# Tuning an antibody against a FecR domain protein

The target is a FecR domain-containing protein from an unclassified member of the Acidobacteriota. The binder, an antibody Fv, meets it at a site built from two loops, a short helix and neighbouring strands. All structures and binding effects here come from computation and have yet to be checked by experiment.

Target: MTSIQPATVPSAAVLSTWQSHTWDNGISLTQVSALDRVFVRTRNSLYEIIVSSPASGDVLVRGGEFFPEFTSARVAGATLGGSFLKLRSIHVGFRLELSLGQSFVLTSPVERIDVATDVSVSG

Starting antibody: VH: EVQLQQSGPELVKPGASVKMSCKASGYTFTDSYMHWVKQKPGQGLEWIGFIYPGDGDTKYNEKFKGKATLTSDKSSSTAYMELSSLTSKDSAVYYCARQLDEDGPMDYWGQGTTLTVSS VL: DVLMTQTPLSLPVSLGDQASISCRSSQSLVTNDIMVGVEWYLQKPGQSPKLLIYKTSYRDSGVPDRFSGSGSGTDFTLKISRVEAEDLGVYYCFQSLQEPHTFGGGTKLEIK

Computed backbone of the complex, before any changes:
């Protein structure tokens, strides 16, 4: 679990602000392992995400009114609701876009992200 | 209902300047970007630039720097474009278009302002 | 500048035909994992352009489901499953990832 200060967001219409934004208050799905669980608290809901394919962003998601049962989706990325998308990532202060093919679900702004992984200290 | 009402047609001589307007209603003017687009007769669309009325920030297509100046007036919810040093190449229809909130597409367009530059 | 190349320039159809319009960008529309999808606009004769598709594949409110968009990277397609008279006009693709923002050259959909 990572406690992250609220971040400012870039301007939705200006690429240079997205390029200069410090993307340190969130996660990229390419940096987690398959079957990791990601818990995403938004202003309105809690989503539980099981990562099926980190490279593509394919997941099973449950939570909120949109997903009463685990449902196949793809994490498209972090957005402010417009044209720009930080691919395959989830960031505090942004909305999470989940693709269902020809349609999508856009969450309220993300407030907290928790990643649950198995941690082995074997020796 | 979102509406963008542009000023009427302009007939001007080469070398002059013109300032055209785009009055917005039906949404919060300061929370959206206003784009300007040129279309020469029988030709395609060309992006001029945008203004964000909330803070007055602008971006221009380099081709139009020095030619176009974008401003806005929050109190009247009106965006303006001034074109300077007009030549026949500036004869076109000019559109304003709203970008929904600060992060949407250009979802509403004005009716266009026809500019004719004639000697 | 990102060049958006549309083909064909003119697409004559009969009503009820399928239509397919291609748009190719000169650069990938993804940078540093930041993507902008293309938008598609229709300009009917004598009218202002109107938004049809944004983010490559999402239809604007009120746009019939016979319109679909697809693509990624540099290659993008707008399809109309059954052309109706109200669909005639000039279609433009548009990118806003790189400044200057650029439109394609247009594709005129017209009756044979």
């Amino acid at each position: 679990m990572t406690s992250i200060q609220p971040a400012t967001v870039p301007s939705a219409a200006v690429l240079s602000t997205w390029q200069s934004h410090t993307w340190d208050n969130g996660i990229s799905l390419t940096q987690v392992s398959a079957l990791d669980r990601v818990f995403v608290r938004t202003r309105n809901s809690l989503y539980e995400i099981i990562v099926s394919s980190p490279a593509s962003g394919d997941v099973l998601v449950r939570g909120g009114e949109f997903f009463p049962e685990f449902t196949s989706a793809r994490v498209a990325g972090a957005t402010l609701g417009g044209s720009f998308l930080k691919l395959r990532s989830i960031h505090v202060g942004f909305r999470l876009e989940l693709s269902l093919g020809q349609s999508f679900v856009l969450t309220s702004p993300v407030e907290r992200i928790d990643v649950a992984t198995d941690v082995s200290v074997s020796g | 209902e979102v509406q963008l009402q542009q000023s009427g047609p302009e007939l001007v001589k080469p070398g002059a300047s013109v300032k055209m307007s785009c009055k917005a209603s039906g949404y919060t003017f300061t929370d959206s970007y206003m784009h300007w687009v040129k279309q020469k007769p029988g030709q395609g669309l060309e992006w001029i630039g945008f203004i964000y009325p909330g803070d007055g920030d602008t971006k221009y297509n380099e081709k139009f720097k020095g030619k176009a100046t974008l401003t806005s007036d929050k109190s009247s919810s009106t965006a303006y474009m001034e074109l300077s040093s007009l030549t026949s190449k500036d004869s076109a229809v000019y559109y304003c278009a709203r970008q929904l909130d600060e992060d949407g597409p250009m979802d509403y367009w004005g009716q266009g302002t026809t500019l004719t530059v004639s000697s | 500048d990102v060049l958006m190349t549309q083909t064909p320039l003119s697409l004559p159809v009969s009503l009820g035909d399928q239509a397919s319009i291609s748009c190719r960008s000169s650069q990938s529309l993804v940078t540093n994992d930041i993507m902008v999808g293309v938008e598609w606009y229709l300009q009917k004769p004598g009218q202002s352009p109107k938004l049809l598709i944004y983010k490559t594949s999402y239809r604007d409110s009120g746009v019939p489901d016979r319109f679909s968009g697809s693509g990624s990277g540099t290659d993008f397609t707008l399809k109309i499953s059954r052309v109706e008279a109200e669909d005639l006009g000039v279609y433009y693709c548009f990118q806003s990832l790189q400044e200057p923002h650029t439109f394609g050259g247009g594709t005129k959909l017209e009756i044979k």

Numbering runs sequentially along each chain rather than following an antibody scheme. Antibody residues are marked heavy or light; unmarked residues belong to the target.

At the start, light CDR-L1 lies along the target's S83–L87 loop and reaches the helix at L15, W18 and Q19. Heavy CDR-H3 spans A12 and G82, while light CDR-L2 meets E97. Each trial modifies the parent, the best design so far, which changes only when a variant outranks it.

## Around the S83–L87 loop

Trial 1 makes light M35L/V36H. Light M35 shares a backbone hydrogen bond with L85 and rests against L87, while light V36 contacts S83 and F84. Introducing the pair decreases predicted affinity. Both new residues keep those contacts, and the leucine adds packing with L85, so the cause is unclear. Histidine may be too bulky or polar beside F84.

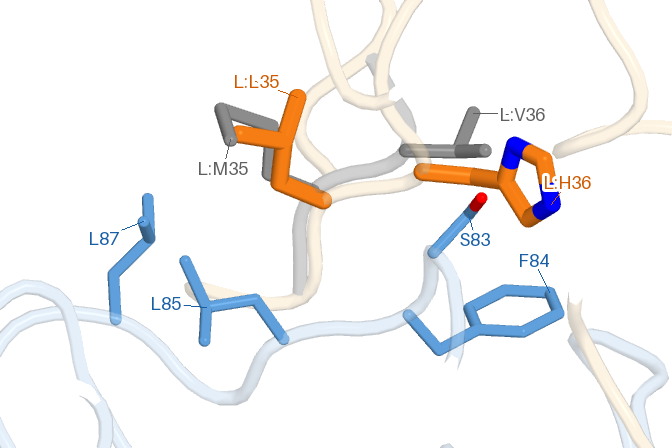
Light M35L/V36H near S83, F84, L85 and L87, with old side chains gray, new ones orange and target residues blue. The close-ups each come from a single predicted structure, whose polar contacts are dashed; the description keeps to bonds found in a majority of the models.

Trial 2 revisits both positions with light M35Y/V36A/S96K; light S96 only grazes S83 and F84. Modelling places the variant above the parent, and it is carried forward. Tyrosine preserves the L85 bond and L87 contact, alanine keeps F84, and lysine lies against S83 and F84, hydrogen-bonding to the serine. The smaller alanine may make room for lysine, though their contributions cannot be separated.

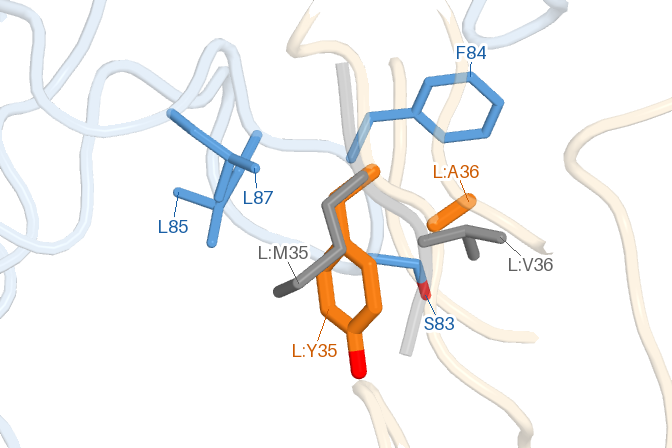
Light M35Y/V36A beside S83, F84, L85 and L87.

Trial 3 combines heavy G104S with light Y54Q/H101L. The glycine brushes G82 and S83, the tyrosine brushes S83 and F104, and the histidine has no lasting target contact. The modelled variant appears to be a much weaker binder. Contacts change little and do not explain this; loop shape or chain pairing might be disturbed.

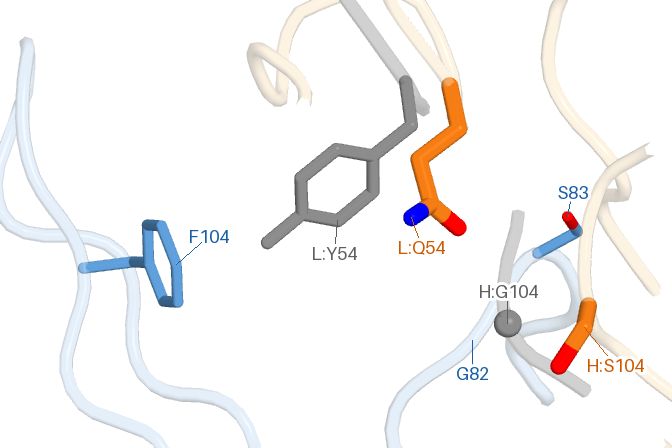
Heavy G104S and light Y54Q near G82, S83 and F104.

Trial 4 pairs heavy D103S with light G37P. The aspartate touches A13 and hydrogen-bonds to the backbones of G82 and S83, while the glycine makes no consistent contact. After these replacements, the target is expected to be bound far less well. The model cannot place the antibody reliably. Either losing the aspartate or stiffening CDR-L1 with proline could be responsible.

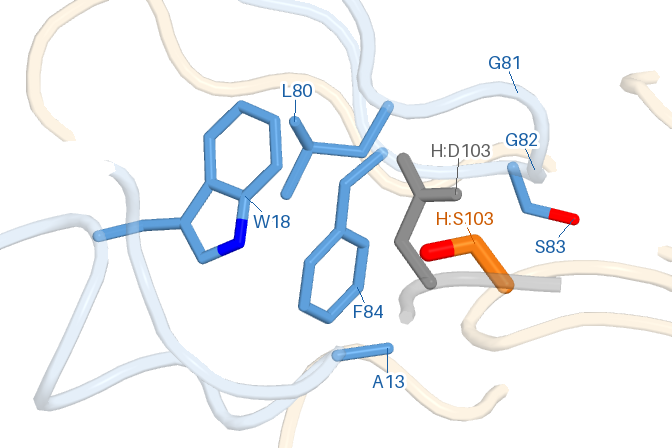
Heavy D103S with A13, W18 and the L80–F84 stretch.

Trial 5 makes light T31G/G37A, changing the same glycine and a threonine that skims L15 and Q19. Its predicted binding is judged far worse than the parent's. Again, no dependable complex emerges. Both this trial and the previous one remove light G37, suggesting that the loop needs glycine's small size or backbone freedom.

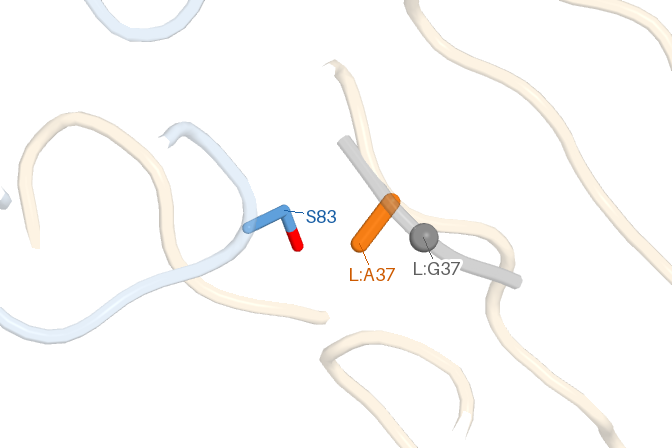
Light G37A near S83.

Trial 6 joins heavy P105L to light K96N. The proline grazes S83, while the lysine bonds to S83 and lies against F84. Introducing them increases predicted affinity, making this the parent. Both new residues touch the target only lightly, and heavy E102 and D103 lose bonds. However, heavy D101 gains hydrogen bonds to S11 and A12, and heavy Y33 reaches V14. CDR-H3 may have settled more favourably against the S11–V14 loop.

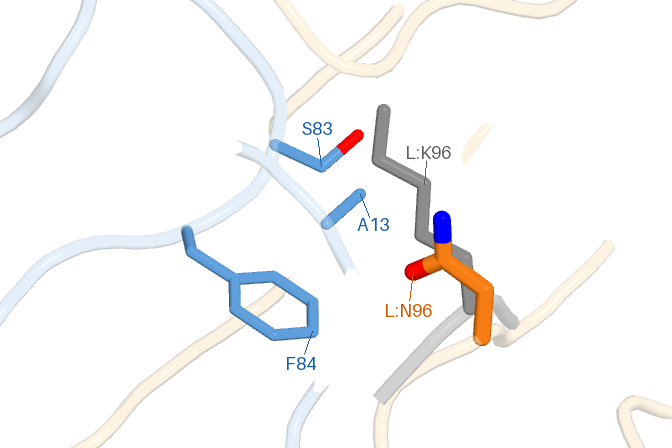
Light K96N beside A13, S83 and F84.

## The helix and its flanking loops

Trial 7 makes light N32T/I34L/K55L. The asparagine bonds to Q19 and K86, and the isoleucine sits among L15, W18 and F84. The lysine bonds to T79 and G82 and forms a salt bridge with E97. Modelling places the variant far below the parent. Threonine loses contact, light L34 shifts toward Q19 and K86, and light L55 retains only a contact with S83. Leucine cannot replace lysine's charge or hydrogen bonds, which probably contributes.

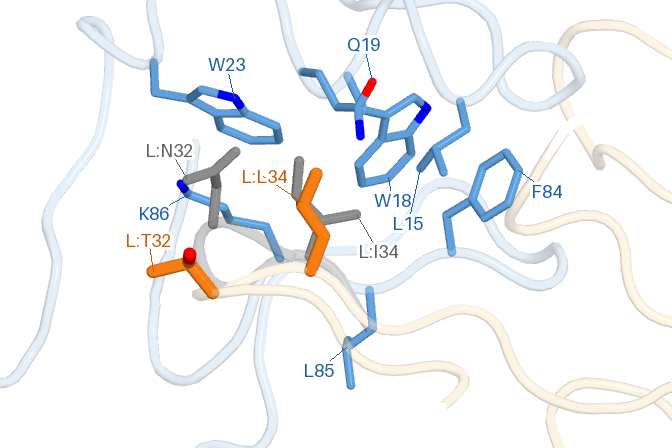
Light N32T/I34L with L15, W18, Q19, F84 and K86.

Trial 8 combines heavy L105I, where leucine brushes G82 and S83, with light N32G at the Q19 and K86 contact. In the model, the variant seems no different as a binder, so the parent stays. Isoleucine rests on G82, and glycine keeps the backbone bond to K86 while losing Q19. The Q19 bond therefore looks dispensable, unless the isoleucine compensates.

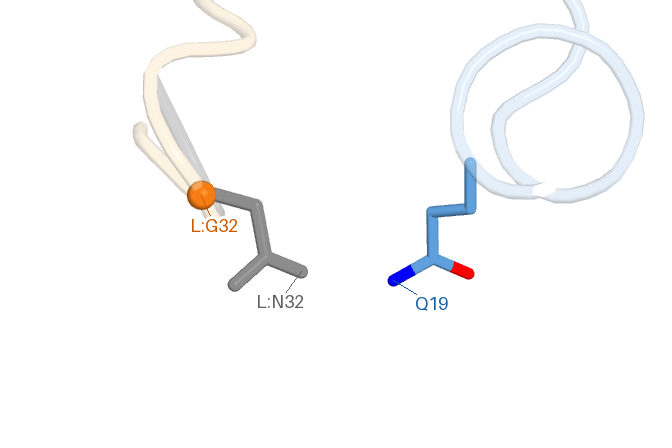
Light N32G beside Q19.

Trial 9 makes heavy D101Y/L105P and light A36V. The aspartate bonds to S11 and A12, the leucine skims G82 and S83, and the alanine contacts F84. Following these replacements, much poorer binding is expected. Tyrosine loses both bonds, proline makes no lasting contact, and valine adds S83 while light I34 loses F84. The missing bonds are a plausible cost, but two earlier replacements are also reversed.

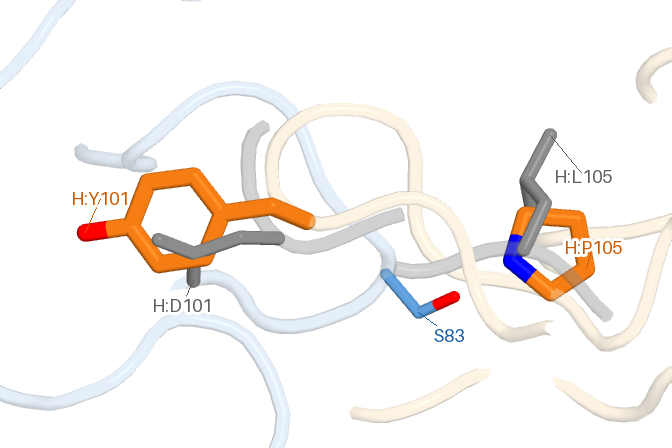
Heavy D101Y/L105P near S83, with the parent overlaid on the new pose.

Trial 10 combines heavy G104N with light N96S/L97V. The glycine and asparagine lightly touch A13 and S83, while the leucine lies against L15 and F84. Predicted binding is judged far worse. Heavy N104 gains hydrogen bonds to S83, but light S96 merely grazes F84 and the shorter valine scarcely reaches L15. New polar bonds apparently fail to offset lost hydrophobic packing and lost bonds to A12 and T79.

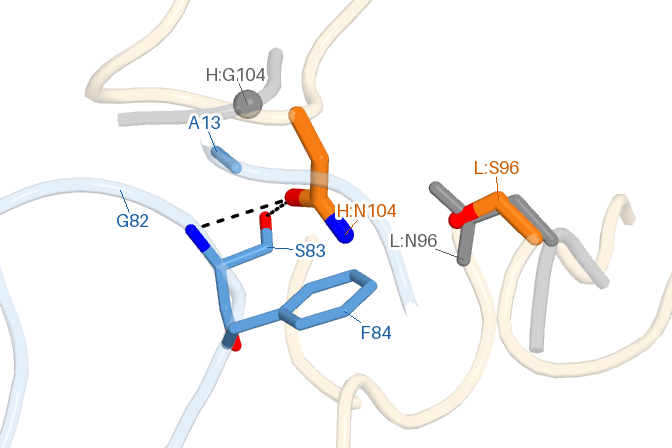
Heavy G104N and light N96S near A13, G82, S83 and F84, with the parent overlaid on the new pose.

Trial 11 pairs heavy Y33T with light T31R. The tyrosine bonds to S11 and covers V14; the light-chain threonine grazes Q19. Introducing the pair sharply decreases predicted affinity. Arginine reaches L15, but heavy T33 loses the target and heavy D101 loses its A12 bond. Threonine is probably too short to stand in for the ring.

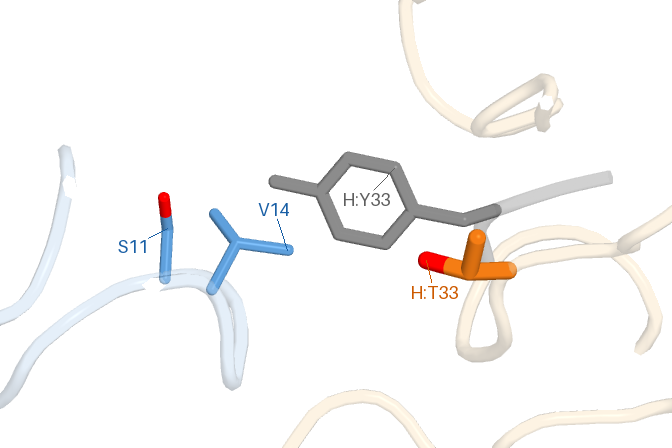
Heavy Y33T beside S11 and V14.

Trial 12 makes heavy D101Y/E102P and light I34V. The aspartate holds S11 and A12, the glutamate skims A12 and L80, and the isoleucine contacts L15, W18 and F84. Modelling places the variant below the parent. Valine keeps those partners, and proline bonds to A12 through its backbone and meets L80, but tyrosine turns to G81 and G82. Giving up the S11 bond may outweigh the gains.

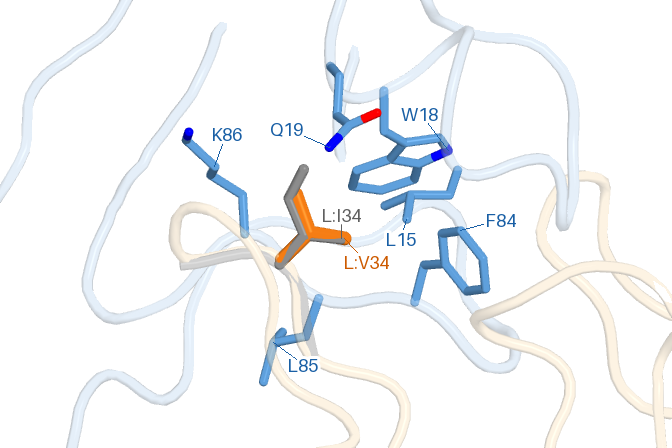
Light I34V among L15, W18, Q19 and F84.

Trial 13 makes light V30L/I34L, changing that same isoleucine and a valine resting on L87. The target is expected to be bound far worse than by the parent. Light L30 keeps L87, but light L34 again trades F84 for Q19 and K86, and heavy D101 loses its bonds. Since valine preserves the F84 contact, branching close to the backbone may matter at light position 34.

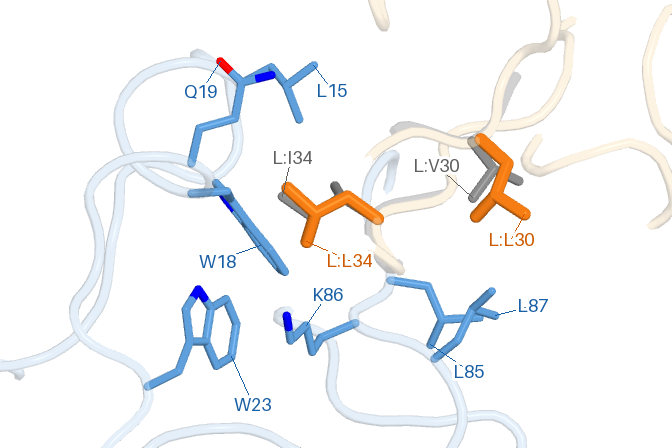
Light V30L/I34L with L15, W18, Q19, K86 and L87.

## The F84 and L87 surface

Trial 14 joins heavy L105I to light Y35D. The leucine brushes G82 and S83, while the tyrosine lies across L85 and L87. Its computed binding is judged worse. Aspartate keeps the L85 backbone bond and L87 contact but loses L85 packing; isoleucine loses contact, and heavy D101 loses its bonds. A charge likely suits these target leucines less than an aromatic ring does.

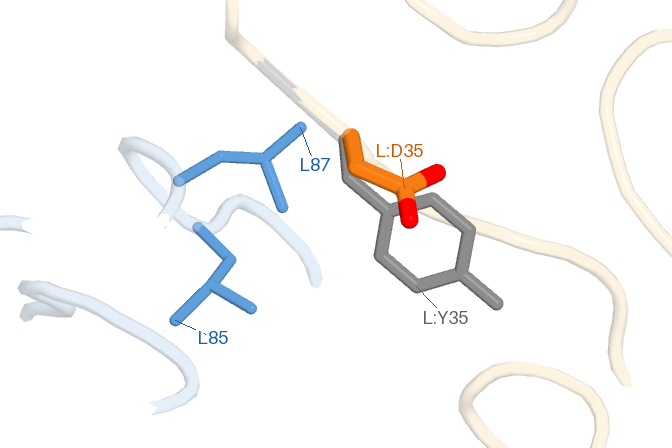
Light Y35D beside L85 and L87.

Trial 15 combines heavy K59T, where lysine grazes S16, with light A36N, where alanine meets F84. Introducing them greatly decreases predicted affinity. Threonine makes no lasting contact. Asparagine still touches F84, but light I34 loses that ring and light E39 loses its bond to S83. A larger residue at light position 36 may displace its neighbours.

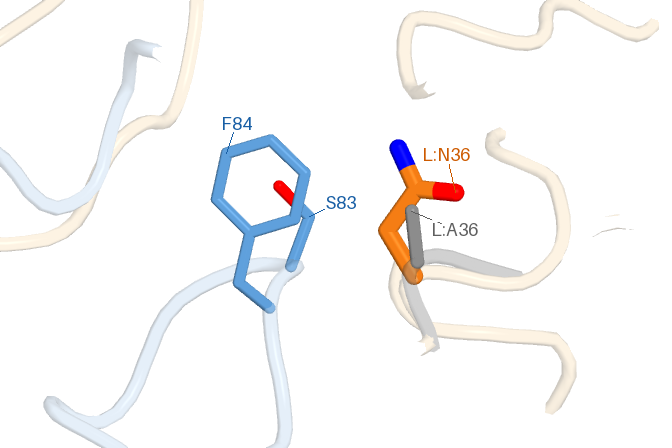
Light A36N beside S83 and F84.

## The heavy chain between the target loops

Trial 16 makes heavy Y33L/D103A. The tyrosine engages S11 and V14, while in this parent the aspartate only skims A12, G82 and S83. The modelled variant appears to be a weaker binder. Alanine forms a backbone bond with S83, but leucine loses the target and heavy D101 loses its A12 bond. The echo of trial 11 suggests that the tyrosine supports this whole patch.

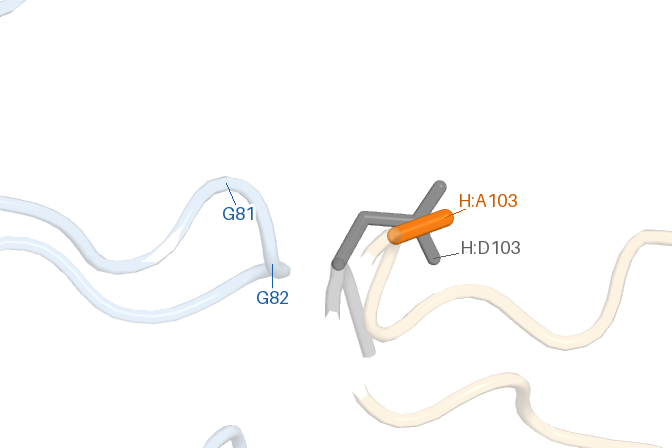
Heavy D103A near G81 and G82, with the parent overlaid on the new pose.

Trial 17 makes heavy D101Q/E102F, replacing the aspartate bonded to S11 and A12 and the glutamate that brushes A12 and L80. Following these replacements, the target is expected to be bound better, and the variant is kept. Glutamine lies along S11 and A12 and bonds to the backbones of S11 and A13. Phenylalanine contacts S11 and L80. The pair plausibly preserves polar anchoring while adding hydrophobic cover, though neither is tested alone.

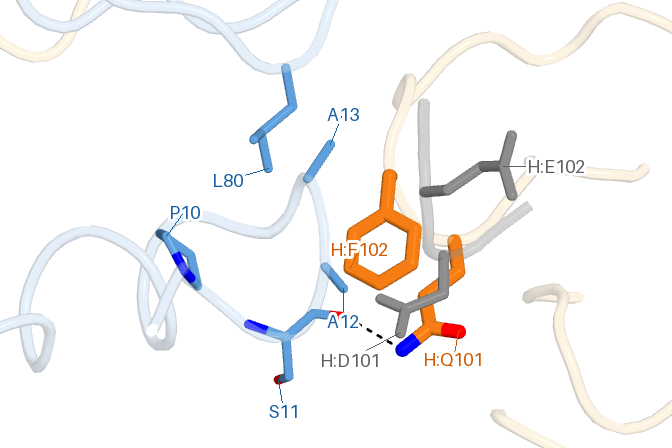
Heavy D101Q/E102F with P10, S11, A12, A13 and L80.

## The whole interface

The best design carries heavy D101Q/E102F/P105L and light M35Y/V36A/S96N, accumulated in trials 2, 6 and 17. It is predicted to bind far better than the starting antibody, and its interface is modelled with confidence.

Final antibody: VH: EVQLQQSGPELVKPGASVKMSCKASGYTFTDSYMHWVKQKPGQGLEWIGFIYPGDGDTKYNEKFKGKATLTSDKSSSTAYMELSSLTSKDSAVYYCARQLQFDGLMDYWGQGTTLTVSS VL: DVLMTQTPLSLPVSLGDQASISCRSSQSLVTNDIYAGVEWYLQKPGQSPKLLIYKTSYRDSGVPDRFSGSGSGTDFTLKISRVEAEDLGVYYCFQNLQEPHTFGGGTKLEIK

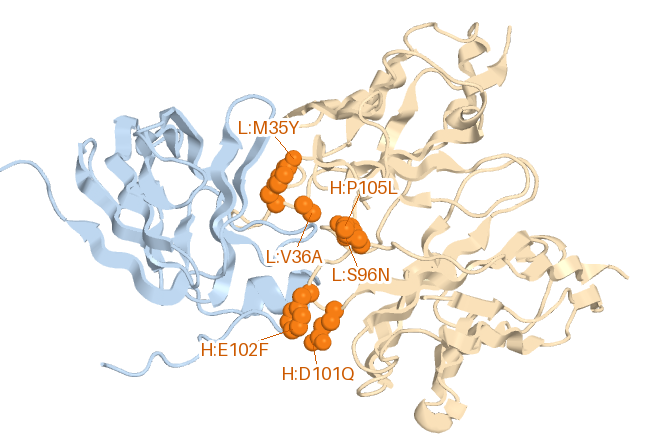
The final complex, with the target pale blue, the antibody pale orange and side chains that differ from the start as orange spheres.

Because replacements came in groups, preferences at single positions remain inferences. On the light chain, the predictions favor backbone pairing with L85 and L87, supported by isoleucine at 34 between the helix and F84, an aromatic at 35 and a small alanine at 36. They also favor keeping light K55 as a positive partner for E97, and light L97 against F84.

On the heavy chain, they favor tyrosine at 33 near V14, a hydrogen-bonding glutamine at 101 along S11–A13, phenylalanine at 102 against L80, and an aliphatic residue at 105.

They argue against replacing light G37 or heavy G104, shortening heavy Y33, or placing tyrosine at heavy 101. Leucine at light 34, an acidic residue at light 35 and larger side chains at light 36 are likewise disfavored.